# Designing a Minibinder for a Mixed Greasy and Charged Surface on an Anti-Anti-Sigma Factor

Some protein surfaces offer a binder one broad greasy patch. This one is less simple: hydrophobic side chains are interleaved with charges of both signs, so a binder has to bury oily groups without stranding a charge or setting it beside its twin. The target is an anti-anti-sigma factor from Gammaproteobacteria, and the binder is a 64-residue minibinder built from three helices. Every structure and every binding outcome described here was computed by a structure prediction model; none was measured in a laboratory.

Target sequence: MQPGKILVSHDDDVYLIKLVGDVRVTLCTSLNNYIEAIFQTGNVAEVVIDMLDTIAVDSTTLGLLAKLAIYSHDHFGIKPTVFCNDESLYQVLAVMGLDEIFNIIQESSSSAADYQELPDISPDVEVEEVRDRVLEAHRLLSVLNERNQQEFIDLIRSLEQTR

Starting binder sequence: MPKSPEELAELALLRAYSYPSSKNPEARKRQAEDYLESLSRKQGVSEETLEELKKIVEEEIFGQ

On the target, the helical part of the site offers V25, V92, M96, V127, V130, L155 and L159 as greasy surface. Among them sit the positive R24 and R131 and the negative E151, while the loops add D58, D120 and E126. Backbone exposed in the loop around S122 and P123 can also form hydrogen bonds. The starting binder was the first baseline, and the model did not place it reliably on this surface, so its contacts are unknown.

## R15I

The first mutant swapped the positive arginine at binder position 15, in helix 1, for greasy isoleucine. It was predicted to bind about as tightly as the baseline, which therefore stayed in place. In the modelled complex, I15 rested against the target's V25 and T26. That is a sensible setting for an oily side chain, but with no trustworthy baseline position for R15, the gain or loss in contacts cannot be judged.

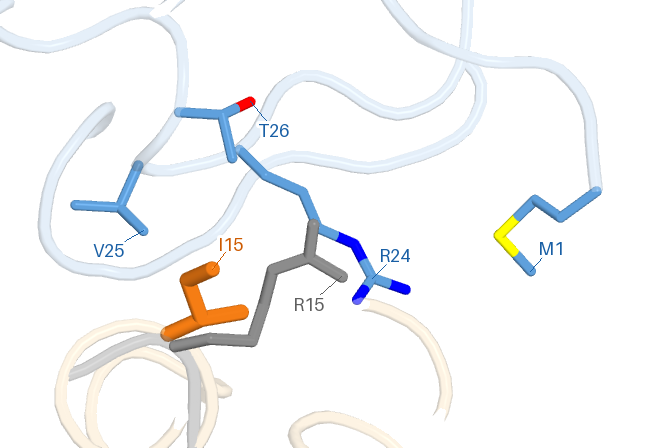
Close-up of R15I, with the old side chain in gray, the new one in orange and the target's M1, R24, V25 and T26 in blue. These views use one predicted model apiece and draw its polar contacts as dashes; the description keeps to bonds found in a majority of the models.

## L14R/P20A/K42L

This mutant put a positive charge in place of a leucine in helix 1, trimmed a loop proline to alanine, and replaced a helix 2 lysine with leucine. It was predicted to bind more weakly, and the baseline was kept. The model placed none of these residues reliably before or after, so the contacts do not say which mutation did the harm.

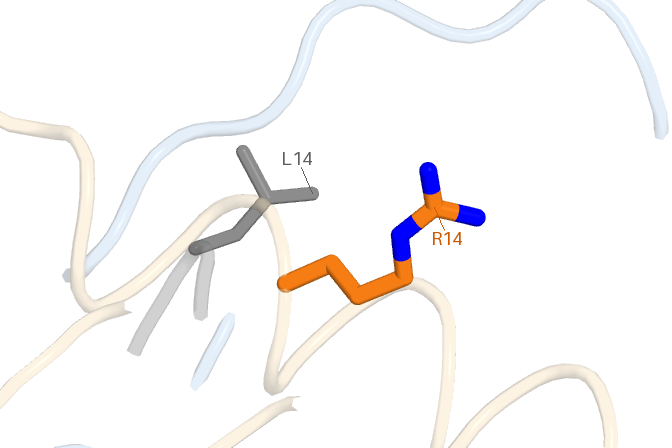
Close-up of L14R, with the old binder laid onto the new pose and no target residue close enough to be drawn.

## Q31Y

Here a polar glutamine in helix 2 became a larger, aromatic tyrosine. Predicted binding was essentially unchanged, so the baseline stood. Neither side chain had a dependable position against the target, and the structures offer no explanation.

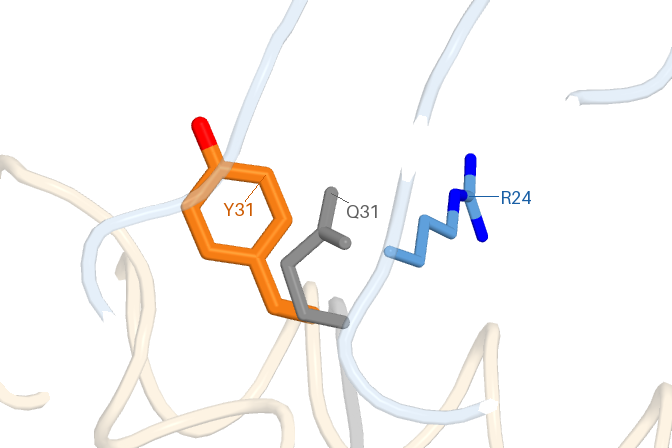
Close-up of Q31Y, with the target's R24 drawn.

## L11I/L14I/S18D/P20M

Two helix 1 leucines were reshaped to isoleucine, a serine near the end of that helix gained a negative charge, and the loop proline became methionine. Together these mutations were predicted to diminish binding, and the baseline did not change. The two isoleucines kept the greasy character of the leucines, whereas S18D altered charge. Even so, without reliable contacts on either side, no single mutation can be blamed.

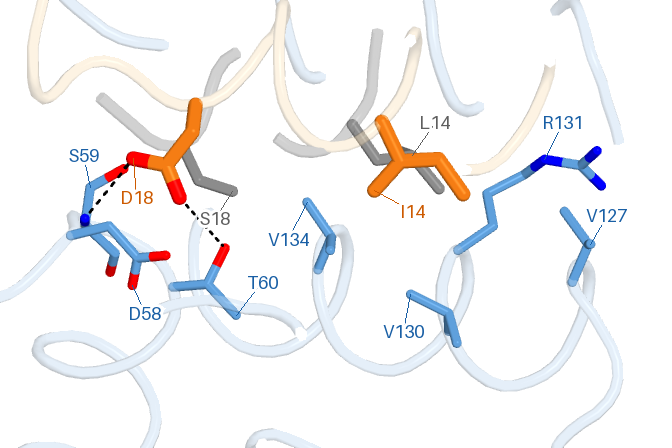
Close-up of S18D and L14I, with the target's D58, S59, T60, V127, V130, R131 and V134 among the residues drawn.

## K23E

This mutation reversed the charge at position 23, in the loop after helix 1. The mutant was predicted to bind about as well as the baseline, which was retained. So complete a reversal might be expected to matter, but neither version of the residue was placed confidently, and the reason it made so little difference is unclear.

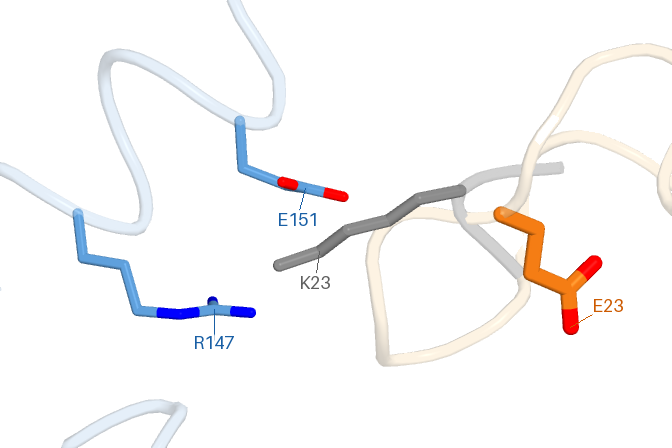
Close-up of K23E, with the target's R147 and E151 drawn.

## K3Q/S18H/K23H

K3, in the loop before helix 1, lost its positive charge to glutamine, while S18 and K23 both became histidine. The mutant was predicted to bind more weakly, leaving the baseline as it was. The set removed two lysine charges and added bulk at position 18, but the contacts were again unresolved and the effects cannot be separated.

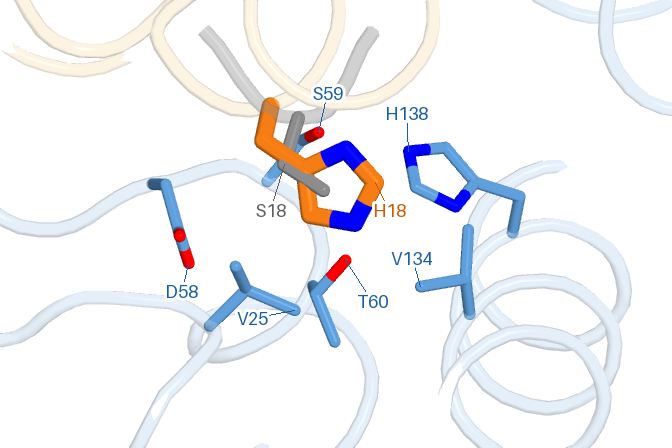
Close-up of S18H, with the target's V25, D58, S59, T60, V134 and H138 drawn.

## R15Q

Position 15 was changed again, this time from arginine to the neutral, polar glutamine. The mutant was predicted to bind more tightly and became the new baseline. Q15 lay against the target's R24 and V25. One inference is that a side chain both uncharged and polar suits this mixed spot: arginine repeats the charge of R24, and the isoleucine tried earlier lacks polarity.

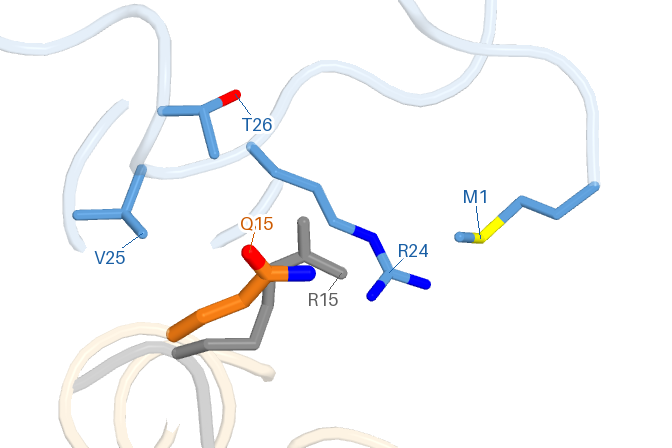
Close-up of R15Q, with the target's M1, R24, V25 and T26 drawn.

## Q43L

Q43, close to the end of helix 2, was replaced by greasy leucine. This single mutation was predicted to diminish binding, so the R15Q design remained the baseline. Q43 had made no lasting contact with the target, and L43 was not placed reliably. The contacts therefore leave the loss unexplained.

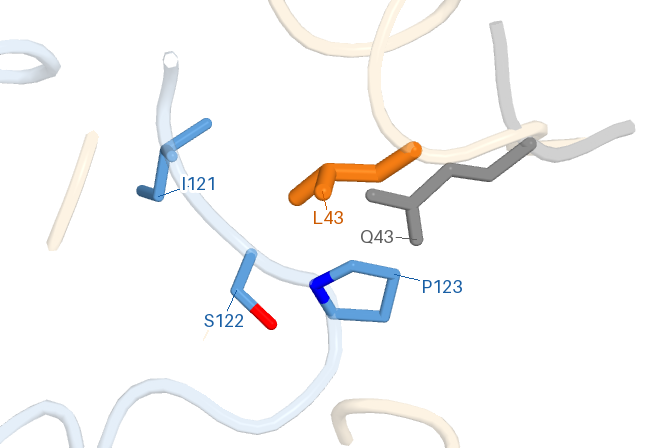
Close-up of Q43L, with the target's I121, S122 and P123 drawn.

## E10F/L11F/K23H

Two neighbouring helix 1 residues became phenylalanine, and the loop lysine became histidine. The mutant was predicted to bind far more weakly, and the baseline was unchanged. In the baseline, E10 touched V127 and formed a salt bridge with R131, L11 sat on V127 and V130, and K23 lay against E151 with a hydrogen bond to its backbone. None of these contacts was reliably kept. Losing the negative charge opposite R131 probably hurt, though the other two changes may have contributed.

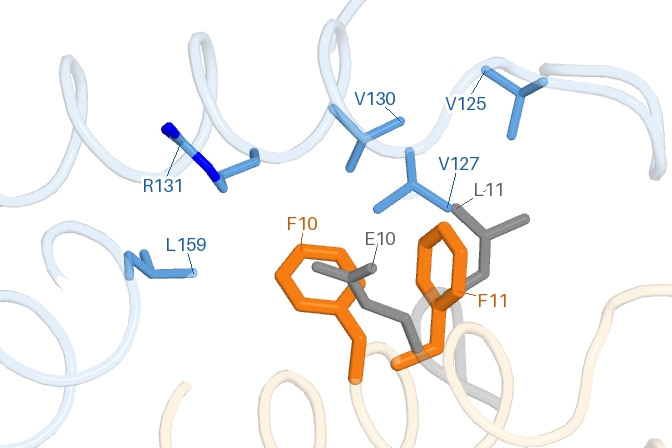
Close-up of E10F and L11F, with the target's V125, V127, V130, R131 and L159 drawn.

## L14V/Q15R/P20K/D34E

This mutant shortened L14, returned arginine to position 15, put lysine in place of P20, and lengthened the acidic side chain at position 34 in helix 2. It was predicted to bind far more weakly, and the baseline held. Before the change, L14 packed against V130, R131 and V134, Q15 against R24 and V25, and P20 against D58; D34 had no lasting contact. Afterwards none was placed with confidence. Restoring a positive charge beside R24 is a plausible part of the problem, but it was not tested alone here.

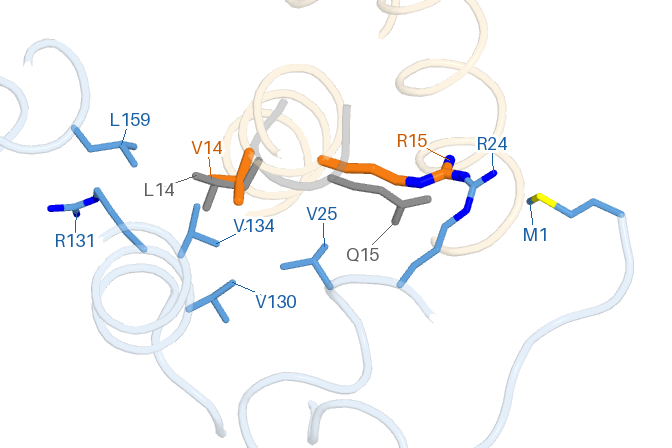
Close-up of L14V and Q15R, with the variant laid onto the earlier design's pose and the target's R24, V25, V130, R131 and V134 among the residues drawn.

## Y17M/P20F/Y35M

Two tyrosines, one in helix 1 and one in helix 2, became methionine, and the loop proline became phenylalanine. This mutant was predicted to bind far more tightly and became the baseline. M17 kept the old contact with L155 and added L159. F20 left D58 for the greasy pair V92 and M96, and M35 settled on R24 and T26, where Y35 had made only slight contact with T26.

Elsewhere, L11 gained I121, Q15 gained a hydrogen bond to the backbone of V25, and S22 gained one to E151, while Y19, K23 and Q31 lost contacts. The likeliest reading is that more greasy surface was buried, but the three mutations came together and the credit cannot be divided.

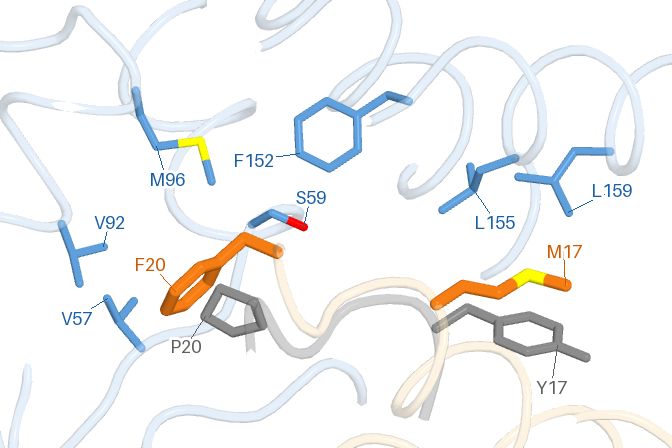
Close-up of P20F and Y17M, with the target's V57, S59, V92, M96, F152, L155 and L159 drawn.

## E7W/F20E/Q31E

E7 in helix 1 became a bulky tryptophan, while F20 and Q31 both became glutamate. The mutant was predicted to bind far more weakly, so the baseline stayed. E7 had packed on V127 despite lying near the like-charged E126, F20 had covered V92 and M96, and Q31 had only grazed R24. No new contact was reliable. A negative charge is a poor replacement for an aromatic ring against V92 and M96, which probably accounts for some of the loss.

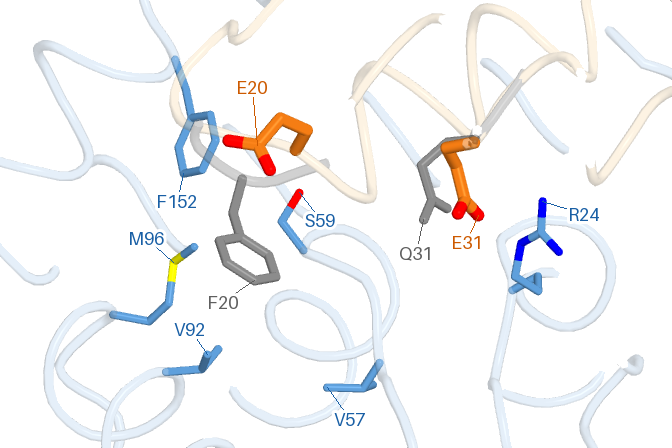
Close-up of F20E and Q31E, with the variant laid onto the earlier design's pose and the target's R24, V57, S59, V92, M96 and F152 drawn.

## K3L

This mutant changed only K3, from lysine to leucine. It was predicted to bind far more weakly, and the baseline was kept. K3 had packed on V127, and its side chain had hydrogen-bonded to the backbone of P123 and V125. Leucine can still offer greasy surface but cannot make those hydrogen bonds, which is the probable reason for the drop. Because nothing else changed, the loss belongs to this position.

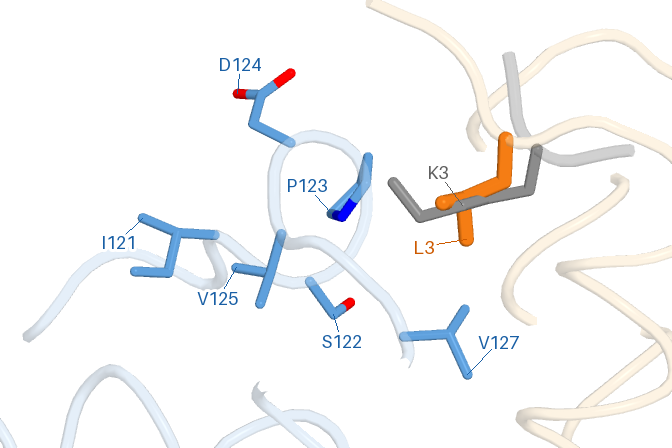
Close-up of K3L, with the target's I121, S122, P123, D124, V125 and V127 drawn.

## E10R/L14R/F20A

Two arginines entered helix 1, replacing E10 and L14, and F20 was cut back to alanine. The mutant was predicted to bind far more weakly, and the baseline remained. The binder also took up a different pose: R10 had no lasting contact, R14 lay against I55 instead of V130, R131 and V134, and A20 only grazed R24. E10R swapped a partner for R131 for a like charge, a likely source of trouble, though the other two mutations also gave up greasy contacts.

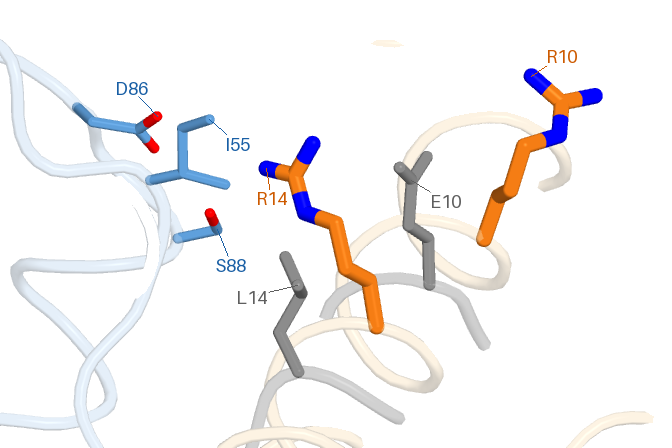
Close-up of E10R and L14R, with the old binder laid onto the new pose and the target's I55, D86 and S88 drawn.

## K3E/Y19L/D34Q/M35W

K3 was reversed to a negative charge, Y19 in the loop became leucine, D34 lost its charge, and M35 became tryptophan. Binding was predicted to be far weaker, and the baseline stood. K3 had held the backbone of P123 and V125, and M35 had covered R24 and T26; D34 had made slight contact with M1 and R24, and Y19 nothing lasting. K3E is a reasonable suspect, given how poorly K3L fared, but the combination does not prove it.

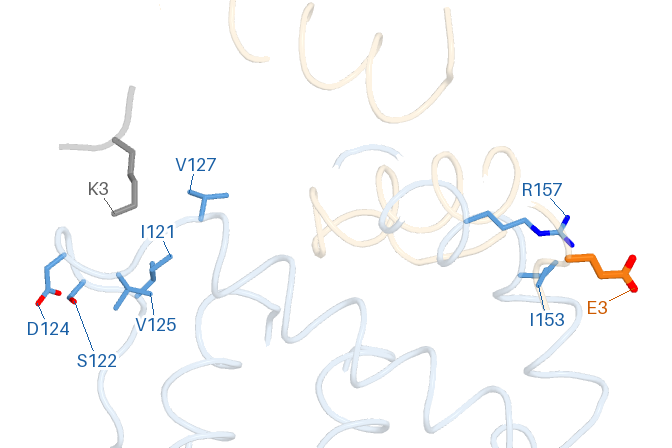
Close-up of K3E, with the variant laid onto the earlier design's pose and the target's I121, S122, D124, V125 and V127 among the residues drawn.

## E10R/L11K/L14M/L39F

In helix 1, E10 became arginine, L11 lysine and L14 methionine; in helix 2, L39 became phenylalanine. The mutant was predicted to bind far more weakly, leaving the baseline in place. E10 had paired with R131, L11 had packed on I121, V127 and V130, and L14 on V130, R131 and V134, while L39 had barely met T26. Two added positive charges, one near R131 and one amid greasy residues, probably suited this surface badly.

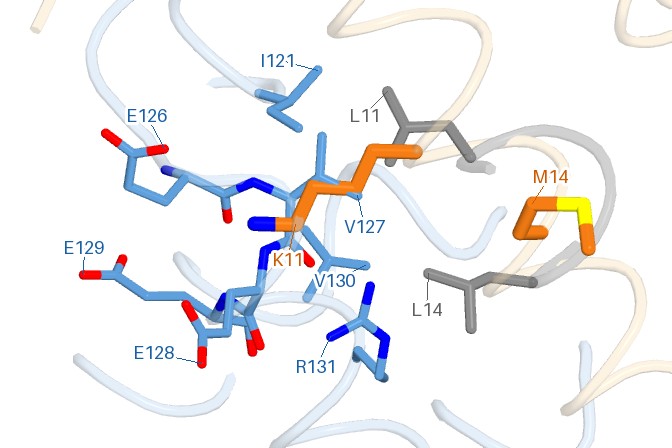
Close-up of L14M and L11K, with the variant laid onto the earlier design's pose and the target's I121, E126, V127, V130 and R131 among the residues drawn.

## M1S/S4T/K29Y/S38E

Four mutations were spread over the binder: M1S and S4T in the first loop, K29Y and S38E in helix 2. The mutant was predicted to bind more tightly and became the baseline. Position 1 kept a slight contact with P123, and positions 4 and 29 had no lasting contact before or after. S38 had none either, but E38 formed a salt bridge with R24, at the price of sitting near the like-charged D120. S22 lost its hydrogen bond to E151. The new salt bridge is the clearest candidate for the gain, though no mutation was tested alone.

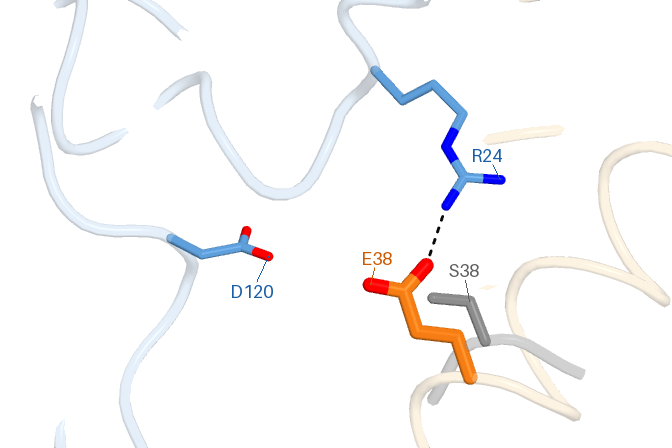
Close-up of S38E, with the target's R24 and D120 drawn.

## E58R

This mutation reversed a charge in helix 3, from glutamate to arginine. The mutant was predicted to bind more tightly and replaced the baseline. Neither side chain had a lasting contact with the target, so direct contacts do not explain the gain.

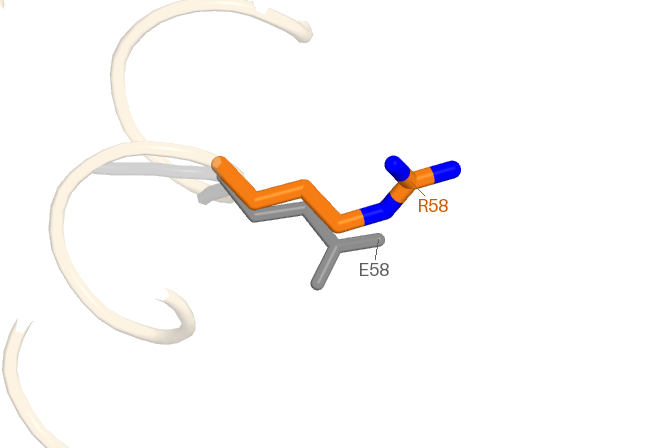
Close-up of E58R, with no target residue close enough to be drawn.

## The final design

The E58R mutant was the best design overall. It was predicted to bind far more tightly than the starting binder, and the model placed it confidently on the target.

Final binder sequence: SPKTPEELAELALLQAMSYFSSKNPEARYRQAEDMLEELSRKQGVSEETLEELKKIVREEIFGQ

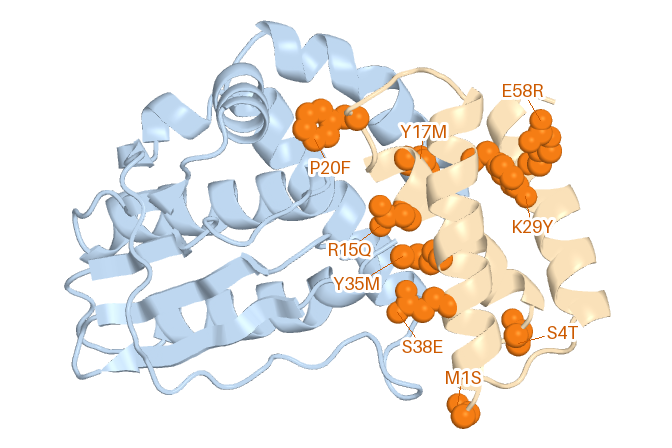
The whole final complex, with the target in pale blue, the binder in pale orange and the side chains that differ from the start shown as orange spheres.

## What this target wants from a binder

The predictions favor a greasy stripe along helix 1. In the final model, L11 covered I121, V127 and V130, L14 covered V130, R131 and V134, and M17 reached L155 and L159. Every substitution tried at L11 or L14, whether charged or merely reshaped, came in a weaker mutant, always alongside other mutations. Leucine is the safe choice there, not a proven necessity. At position 20, phenylalanine against L62, V92 and M96 appeared in a much stronger combination, while alanine, methionine, lysine and glutamate appeared only in weaker ones.

Polar groups matter at the edges. K3 has the firmest case: changing it alone to leucine cost a great deal of predicted binding, so a side chain that can reach the loop backbone around S122, P123 and V125 is favored. Position 15 favors neutral, polar glutamine next to R24 and V25. Acidic side chains near R24 also look useful, with both D34 and E38 forming salt bridges to it in the final model. E10 is best left acidic near R131, although its salt bridge was absent from the final model and its replacements were never tested alone.

What to avoid follows from the same chemistry: positive charge beside R24 or R131, and charge of either sign pressed into the greasy patches. K23 and K42 paired with E151 and D120 in the final model, but the evidence for needing them is thinner, since K23E made little difference in the early, poorly placed design. The effects of Q43L and E58R are a reminder that some predicted changes have no visible cause at the interface.